The target was a bacterial anaerobic class I fumarate hydratase.

Target sequence: MREQKLTTPVSKEILANLACGDEVLISGRIYTARDAAHKAMLKMAQEGEKLPFDPRGAIIYFAGPSPAPPGFPIGSCGPTTSSRMDPFTKTMFELGIAAQLGKGPRGKEVIQTLVDFGGVYLVALGGAGALLAEKVKKARLLAFPELGPEAVYELEVENFPAIVAIDSKGNNIFKN

Starting minibinder sequence: MTEAQRQFLLLLRIFRSSLGFVGDSIDRGLNEVGDDPVAIRRWRRDLRDDIAVAPFDLEKAIEAYRAVRAE

Backbone model:
Amino acid sequence: MREQKLTTPVSKEILANLACGDEVLISGRIYTARDAAHKAMLKMAQEGEKLPFDPRGAIIYFAGPSPAPPGFPIGSCGPTTSSRMDPFTKTMFELGIAAQLGKGPRGKEVIQTLVDFGGVYLVALGGAGALLAEKVKKARLLAFPELGPEAVYELEVENFPAIVAIDSKGNNIFKN
Amino acid sequence: MTEAQRQFLLLLRIFRSSLGFVGDSIDRGLNEVGDDPVAIRRWRRDLRDDIAVAPFDLEKAIEAYRAVRAE
């Protein structure tokens, strides 16, 4: 059983070493984005504007965190269903992201994009969304405050657990 | 542990995780979504999508279990 530490930003060499079914522990900065945030970022890129974070080597977490309870930097932090972001995925990898983090299966176009750009798709684990929030040590609203729960947050995580669901060779844990 | 056994156990963990995310989505609706029609529609869509994922993950775990038995 392979357990690998991922530190962001993630290099292409590290991505190529990840295999479907590998367990990973993510540390560093990751960025939340759902549907509306992806649309906003793609528009910015299309218009030649800089994104609110450096996309190179970034992990994009498909989540909209809830308000923090006392003693926590952020509230419920479980992902949304990843396939909703399938239409935005090619552009994000063209911009240089390393990985997407979410839940559920992806379409064939996403698998091909991961192969073409050397990226991976990760699924979140931990059994409950509240436990994932414990791995978030800091949270900062980074962009698009008008989107409310779909704003882009920068999260600093330590040992955030995930599984490699689709590797850069196109192997897929869901075996579509 | 065989590779087939390892994959079966990983897919079971993903299925259990999918059920956990459905529960989290229900809790969010009960505790955070008020009577704003826009928020209710967003919550219902998210919940429906979460519910749709869990049977898929279960089916993949069952398929992996069959591979364990074929060894």
């Amino acid at each position: 059983m392979r357990e690998q530490k991922l530190t962001t930003p993630v290099s292409k060499e590290i991505l190529a070493n990840l295999a479907c079914g590998d367990e990973v522990l993510i540390s560093g900065r990751i960025y939340t984005a759902r549907d509306a945030a992806h649309k906003a970022m793609l528009k910015m890129a299309q218009e030649g504007e800089k994104l609110p974070f450096d996309p190179r080597g970034a992990i994009i977490y498909f989540a909209g965190p809830s308000p923090a309870p006392p003693g926590f930097p952020i509230g419920s932090c479980g992902p949304t269903t990843s396939s909703r972001m399938d239409p935005f995925t090619k552009t994000m990898f063209e911009l240089g992201i390393a990985a997407q983090l979410g839940k559920g299966p992806r379409g064939k176009e996403v698998i091909q994009t991961l192969v073409d750009f050397g990226g991976v798709y990760l699924v979140a684990l931990g059994g409950a969304g509240a436990l994932l929030a414990e791995k978030v040590k800091k949270a900062r609203l980074l962009a698009f405050p008008e989107l409310g729960p779909e704003a882009v947050y920068e999260l600093e995580v330590e040992n955030f657990p995930a599984i490699v669901a689709i590797d850069s060779k196109g192997n897929n844990i869901f075996k579509n | 542990m065989t590779e087939a056994q390892r994959q079966f156990l990983l897919l079971l963990r993903i299925f259990r995780s999918s059920l956990g995310f459905v529960g989290d989505s229900i809790d969010r609706g009960l505790n955070e979504v008020g009577d704003d029609p826009v928020a209710i529609r967003r919550w219902r869509r998210d919940l429906r999508d979460d519910i749709a994922v869990a049977p898929f993950d279960l089916e993949k775990a069952i398929e992996a279990y069959r591979a364990v038995r074929a060894e």

All structures and outcomes here were computed rather than measured, with each predicted complex judged at its interface.

The first round paired Q7->W with D50->H, and predicted engagement of the target waned sharply. Binder Q7 had only grazed target I173 and K175, whereas D50 had formed a salt bridge with target K103. The variant could not be placed reliably. A mostly neutral histidine would be a poor partner for that lysine, but the bulky tryptophan may also have been responsible.

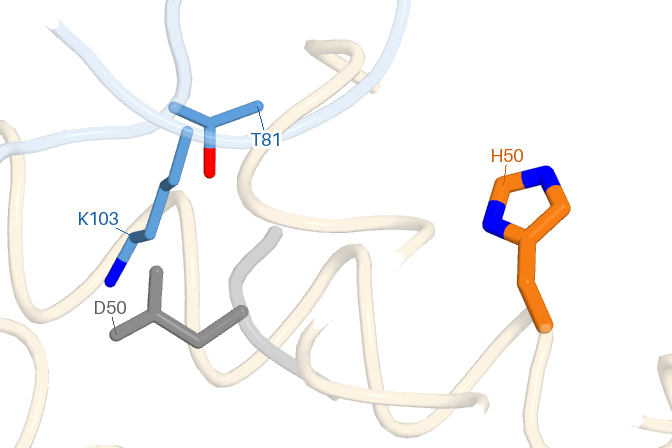
D50->H laid onto the earlier pose, with the old side chain gray, the new one orange, and target T81 and K103 blue. The close-ups each come from a single predicted structure, whose polar contacts are dashed; a bond that most other predictions lack is treated as absent in the text.

The modelled affinity of the D24->N, D46->T variant came out far behind the running best, still the starting design. Binder D24 had hydrogen-bonded to the backbone of target G129, and D46 had bridged target R34 and R84. No dependable binding mode emerged, perhaps because a short, neutral threonine could not satisfy those arginines.

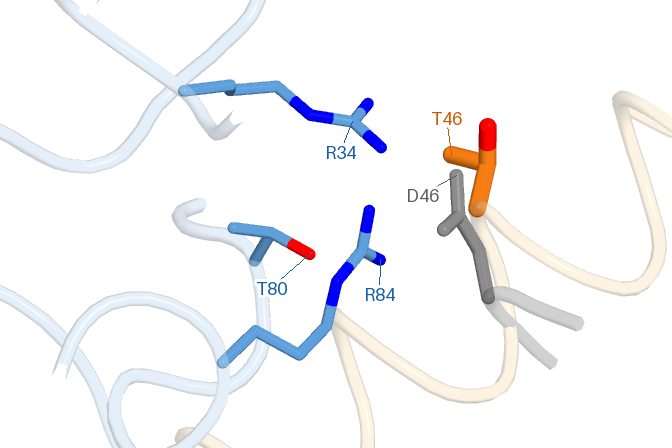
D46->T superimposed on the earlier pose, beside target R34, T80 and R84.

Combining L10->F with F21->V gave a variant predicted to bind far less strongly. On the binder's first helix, L10 had rested against target G21, E23 and I163, while F21 had nestled among target G78, P79, K103, A124 and L132. Crowding at one site or a cavity at the other could account for this, although the new complex was too uncertain to tell.

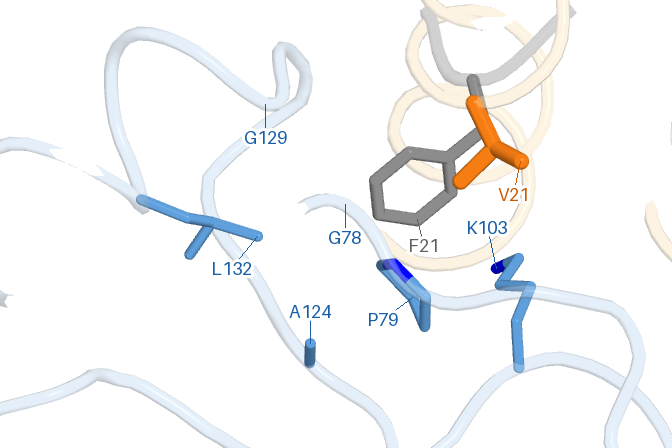
F21->V among target G78, P79, K103, A124 and L132.

With R42->H and V53->S, both on the second helix, computed binding went down steeply. The binder gave up the salt bridge from R42 to target E150 and the packing of V53 against target T81, and neither replacement found a lasting partner. Binder F56 also came away from target F174, suggesting that the disturbance spread beyond the mutated sites.

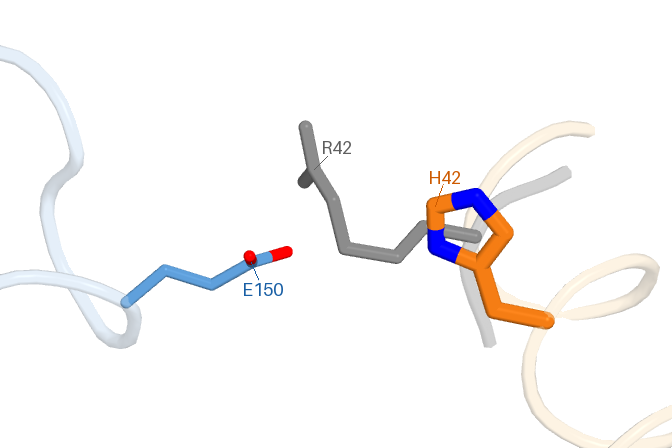
R42->H near target E150.

Once D24->E and D57->A were made, the predicted interaction was strengthened, and this variant became the running best. The contacts did not explain why. Binder residue 24 traded its hydrogen bond to the backbone of target G129 for a light touch on G78 and G127, while residue 57 lost a marginal contact with target F174.

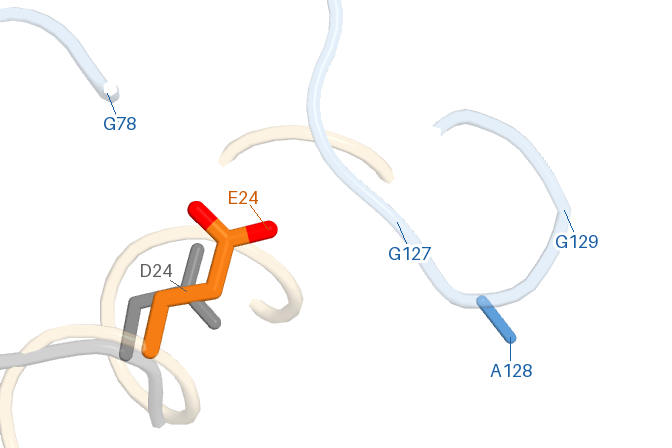
D24->E beside target G78, G127, A128 and G129.

The next round tried G20->R with F21->N, and modelled engagement waned. Binder R20 hydrogen-bonded to the backbone of target G126 and lay against G127 and A128. Binder N21, however, packed only against target G127, abandoning the ring's broad footprint, which had included P79, K103 and L132. Binder S17 also lost its hold on target L125 and G126. The new contacts apparently could not repay these losses.

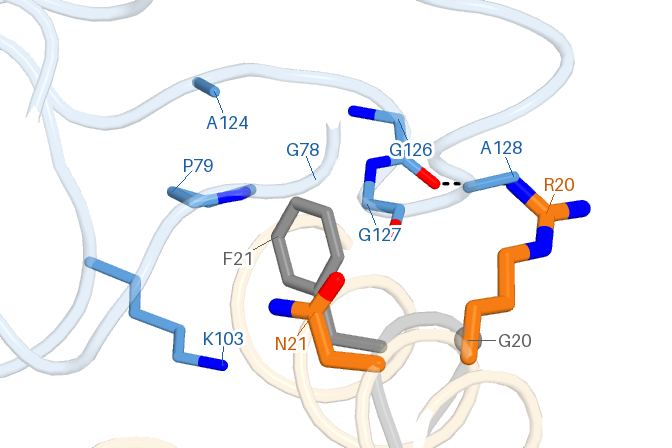
F21->N and G20->R with target P79, K103, A124 and G126 to A128.

For Q7->N with A57->D, predicted affinity came out ahead of the running best. Both were carried forward, restoring the original aspartate at 57 while keeping E24. The shorter N7 lost the glutamine's hydrogen bond to the backbone of target I173, and D57 merely brushed target F174, so the local contacts offered no clear reason for the gain.

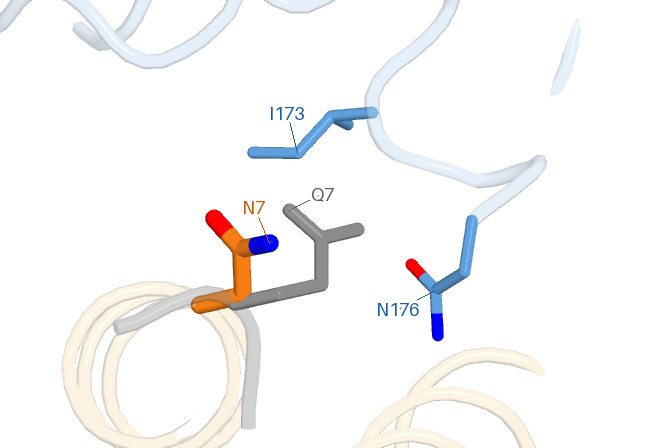
Q7->N near target I173 and N176.

The S17->H, E24->H variant was expected to bind much less strongly. Binder H17 kept the serine's contacts with target L125 and G126 and added a backbone hydrogen bond at G127. Binder H24 lay against target S76 and G129, but lacked the hydrogen bond that E24 by then made to the backbone of target G78. The rings may have fitted poorly against these tight loops, although the contacts alone hardly explained so large a drop.

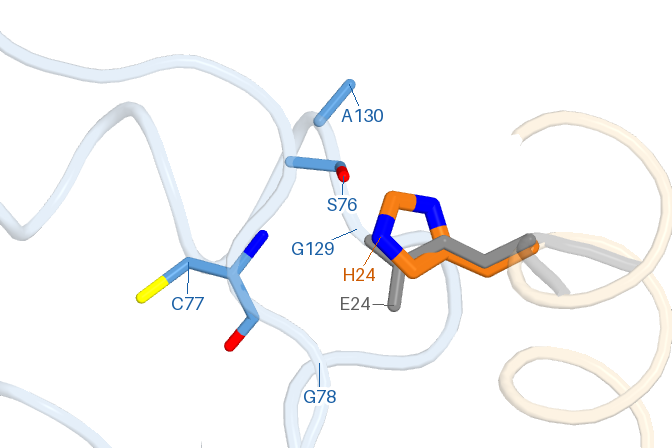
E24->H with target S76, C77, G78, G129 and A130.

After F21->T and R28->K, computed binding stayed about where it was, and neither mutation was kept. Binder T21 covered less of the target than phenylalanine had, but still met P79 and K103 and hydrogen-bonded to that lysine. Binder K28 reached the backbone of target G64, whereas the arginine had only skimmed S66 and S76. New hydrogen bonds plausibly offset the lost packing.

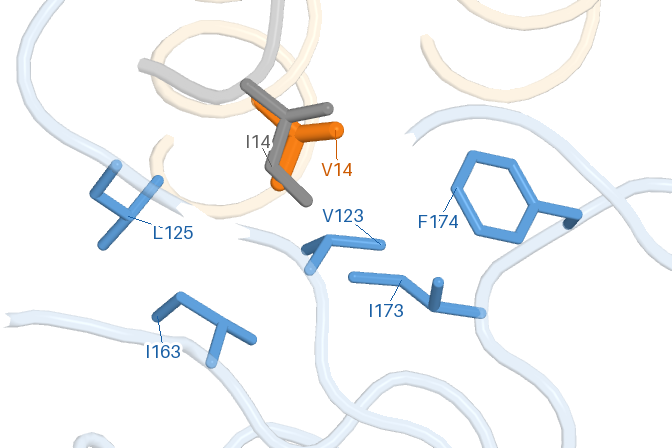
I14->V with target V123, L125, I163, I173 and F174.

Correction of order: the round pairing I14->V with D50->I came just before that threonine variant, and once those mutations were made, the modelled interaction was severely undermined. Binder I14 had packed against target V123 and I163, and D50 had paired with target K103. No trustworthy complex was obtained. This echoed the first round in pointing to the aspartate's charge, though the smaller valine could have contributed.

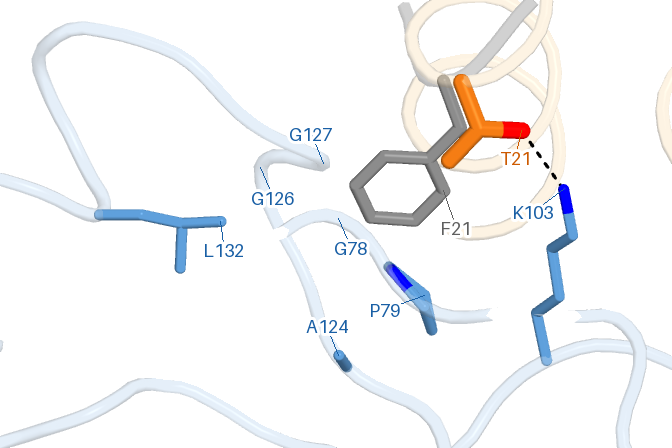
F21->T among target G78, P79, K103, A124 and L132.

Predicted engagement by the R42->E, D46->E variant waned greatly. Binder R42 had been leaning on target P149 and D46 had been bridging target R34 and R84, but neither glutamate held a contact. Keeping the charge at 46 was therefore not enough in this pairing. The longer side chain may have spoiled the geometry, or E42 may have been repelled by target E150.

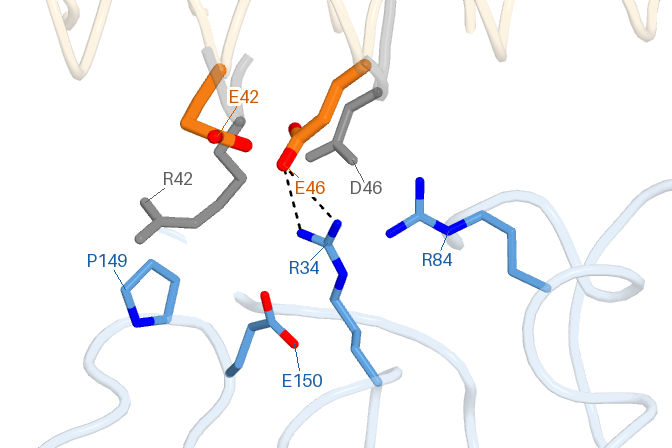
D46->E and R42->E with target R34, R84, P149 and E150.

Set against the running best, the computed affinity of the D27->N, P55->A variant came out ahead, and both mutations were adopted. Neither position held on to the target before or after. Elsewhere, binder S17 gained a hydrogen bond to the backbone of target A124, R28 settled against target S76, and V53 against target K103, while I14 and F21 shed some packing. The effect was presumably indirect: alanine suits a helix better than proline, though the lost charge at 27 could also have mattered.

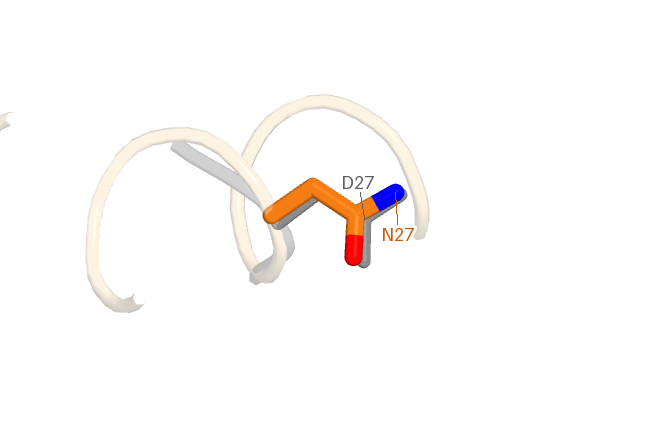
D27->N, with no target residue close enough to be drawn.

The R6->K, R13->N variant was predicted to bind about as strongly as the running best, which stayed in place. Binder K6 packed against target M1, which the arginine had scarcely reached. Binder N13 gave up the salt bridge to target E23 and only grazed L125, so that bridge seemed either dispensable or readily compensated.

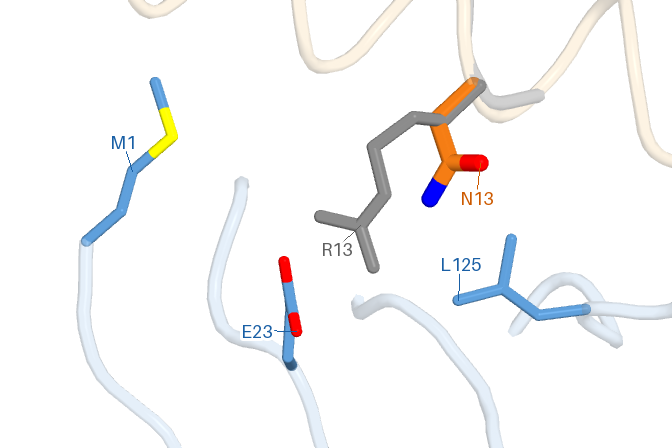
R13->N near target M1, E23 and L125.

With L11->P and R13->H, modelled binding went down. Binder residue 11 no longer met target F174, residue 13 again lost its bridge to target E23, and I14 slipped off target V123. Since losing that bridge had just been tolerated, proline was the likelier cause, as it removes a hydrophobic arm and interrupts helical hydrogen bonding.

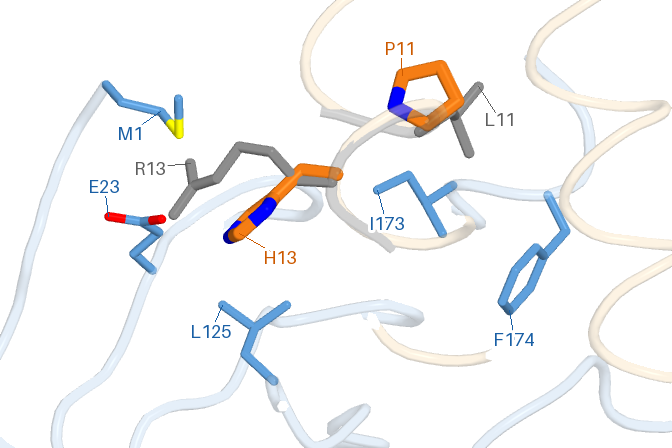
R13->H and L11->P with target M1, E23, L125, I173 and F174.

Once E32->F and V53->H were made, the predicted interaction was undermined. Binder F32 lay on target S66 and P67 but could not keep the glutamate's hydrogen bond to S66. Binder H53 retained target T81 and reached P105, losing the valine's contacts with K103 and G104. Hydrogen bonds from binder S17, E24 and R28 also disappeared, suggesting that the added bulk had disturbed the polar fit.

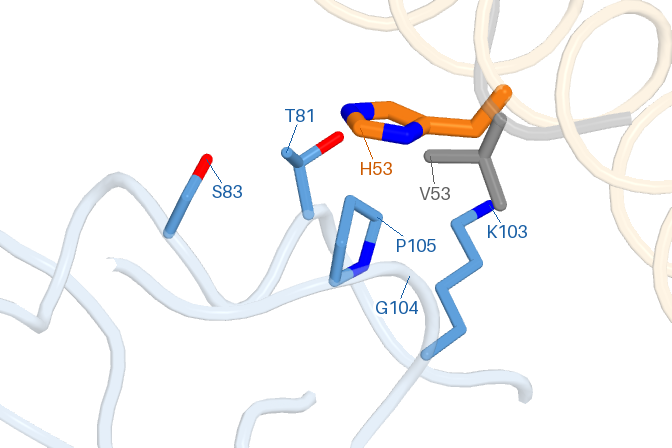
V53->H among target T81, S83, K103, G104 and P105.

Under F21->D and R28->I, computed engagement persisted essentially unchanged, and the running best was retained. Binder D21 surrendered much of the ring's packing but sat against target P79 and formed a salt bridge with K103. Binder I28 lost the arginine's hydrogen bonds to target G64 and S66. As with threonine, a polar group at 21 that engaged the lysine appeared able to stand in for the ring.

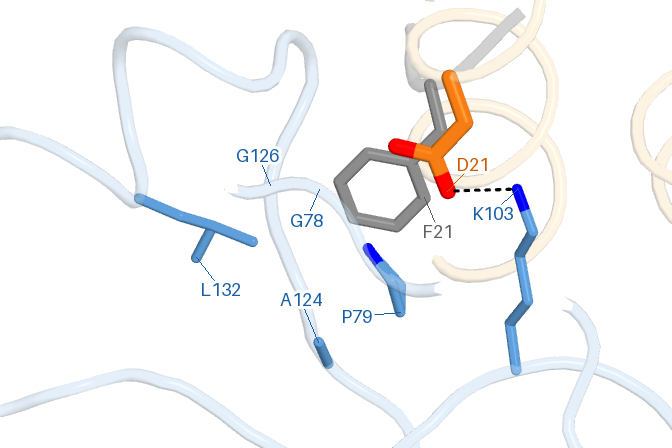
F21->D with target G78, P79, K103, A124 and L132.

The expected affinity of the L11->M, F21->Y variant came out roughly even, so it was not taken forward. Binder M11 added target I173 to the leucine's contact with F174. Binder Y21 occupied much the same site as phenylalanine and hydrogen-bonded to the backbone of target A124 and G126. Meanwhile binder S17 lost its own bond to A124, so the tyrosine may partly have replaced an existing interaction.

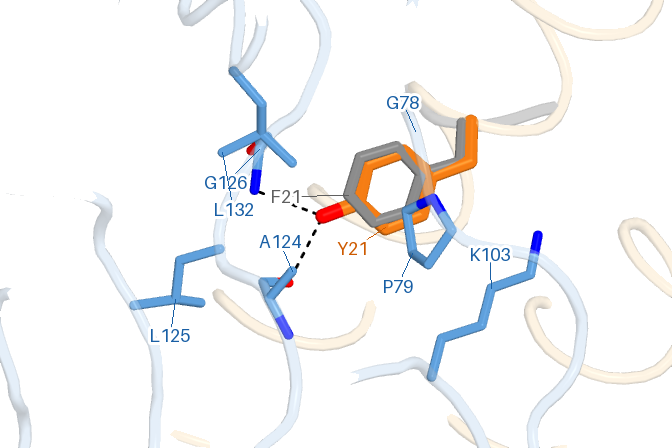
F21->Y among target P79, K103, A124, G126 and L132.

With L10->M and E63->Q, the binder was predicted to hold about as strongly, and neither mutation was kept. Binder M10 preserved the leucine's packing against target I163 and I173 while exchanging G21 for E23, and residue 63 had no stable partner in either form. This patch seemed to accept either aliphatic side chain.

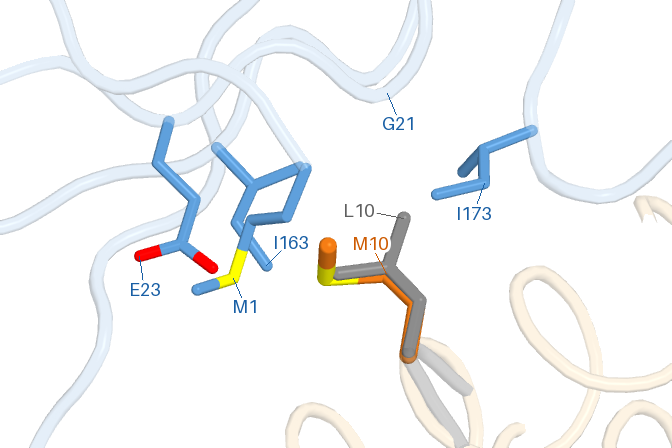
L10->M with target M1, G21, E23, I163 and I173.

The best design overall carried Q7->N, D24->E, D27->N and P55->A. It had a confidently modelled interface and was predicted to bind far better than the start.

Final sequence: MTEAQRNFLLLLRIFRSSLGFVGESINRGLNEVGDDPVAIRRWRRDLRDDIAVAAFDLEKAIEAYRAVRAE

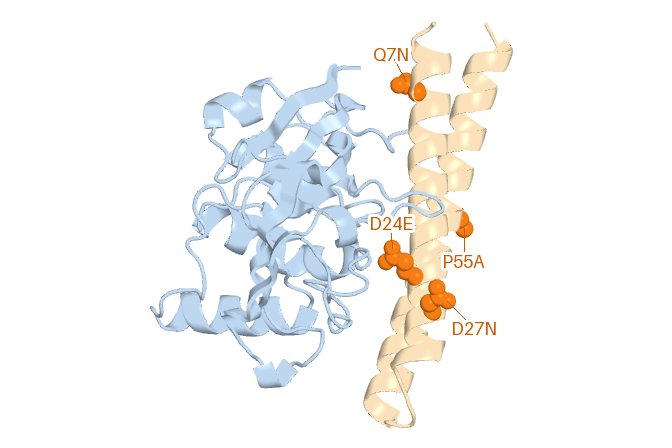
The whole final complex, with the target pale blue, the binder pale orange, and side chains that differ from the start as orange spheres.

Because mutations came in pairs, preferences at single positions remained inferences. On the binder's second helix, the predictions favored aspartates at 46, 49 and 50 facing target R34, R84 and K103, with arginine at 42, a compact valine at 53, and F56 and K60 against target F174. On the first helix, they favored aliphatic side chains at 10, 11 and 14 over target V123, I163, I173 and F174, a small hydrogen-bonding residue at 17, and glutamates at 24 and 32 for the target's loops. Position 21 suited an aromatic ring, or a polar group able to bond with target K103. The predictions disfavored variants that replaced binder D46 or D50, put proline into the contacting helix, or brought bulky rings to positions 17, 24, 32 and 53, even when those rings added contacts.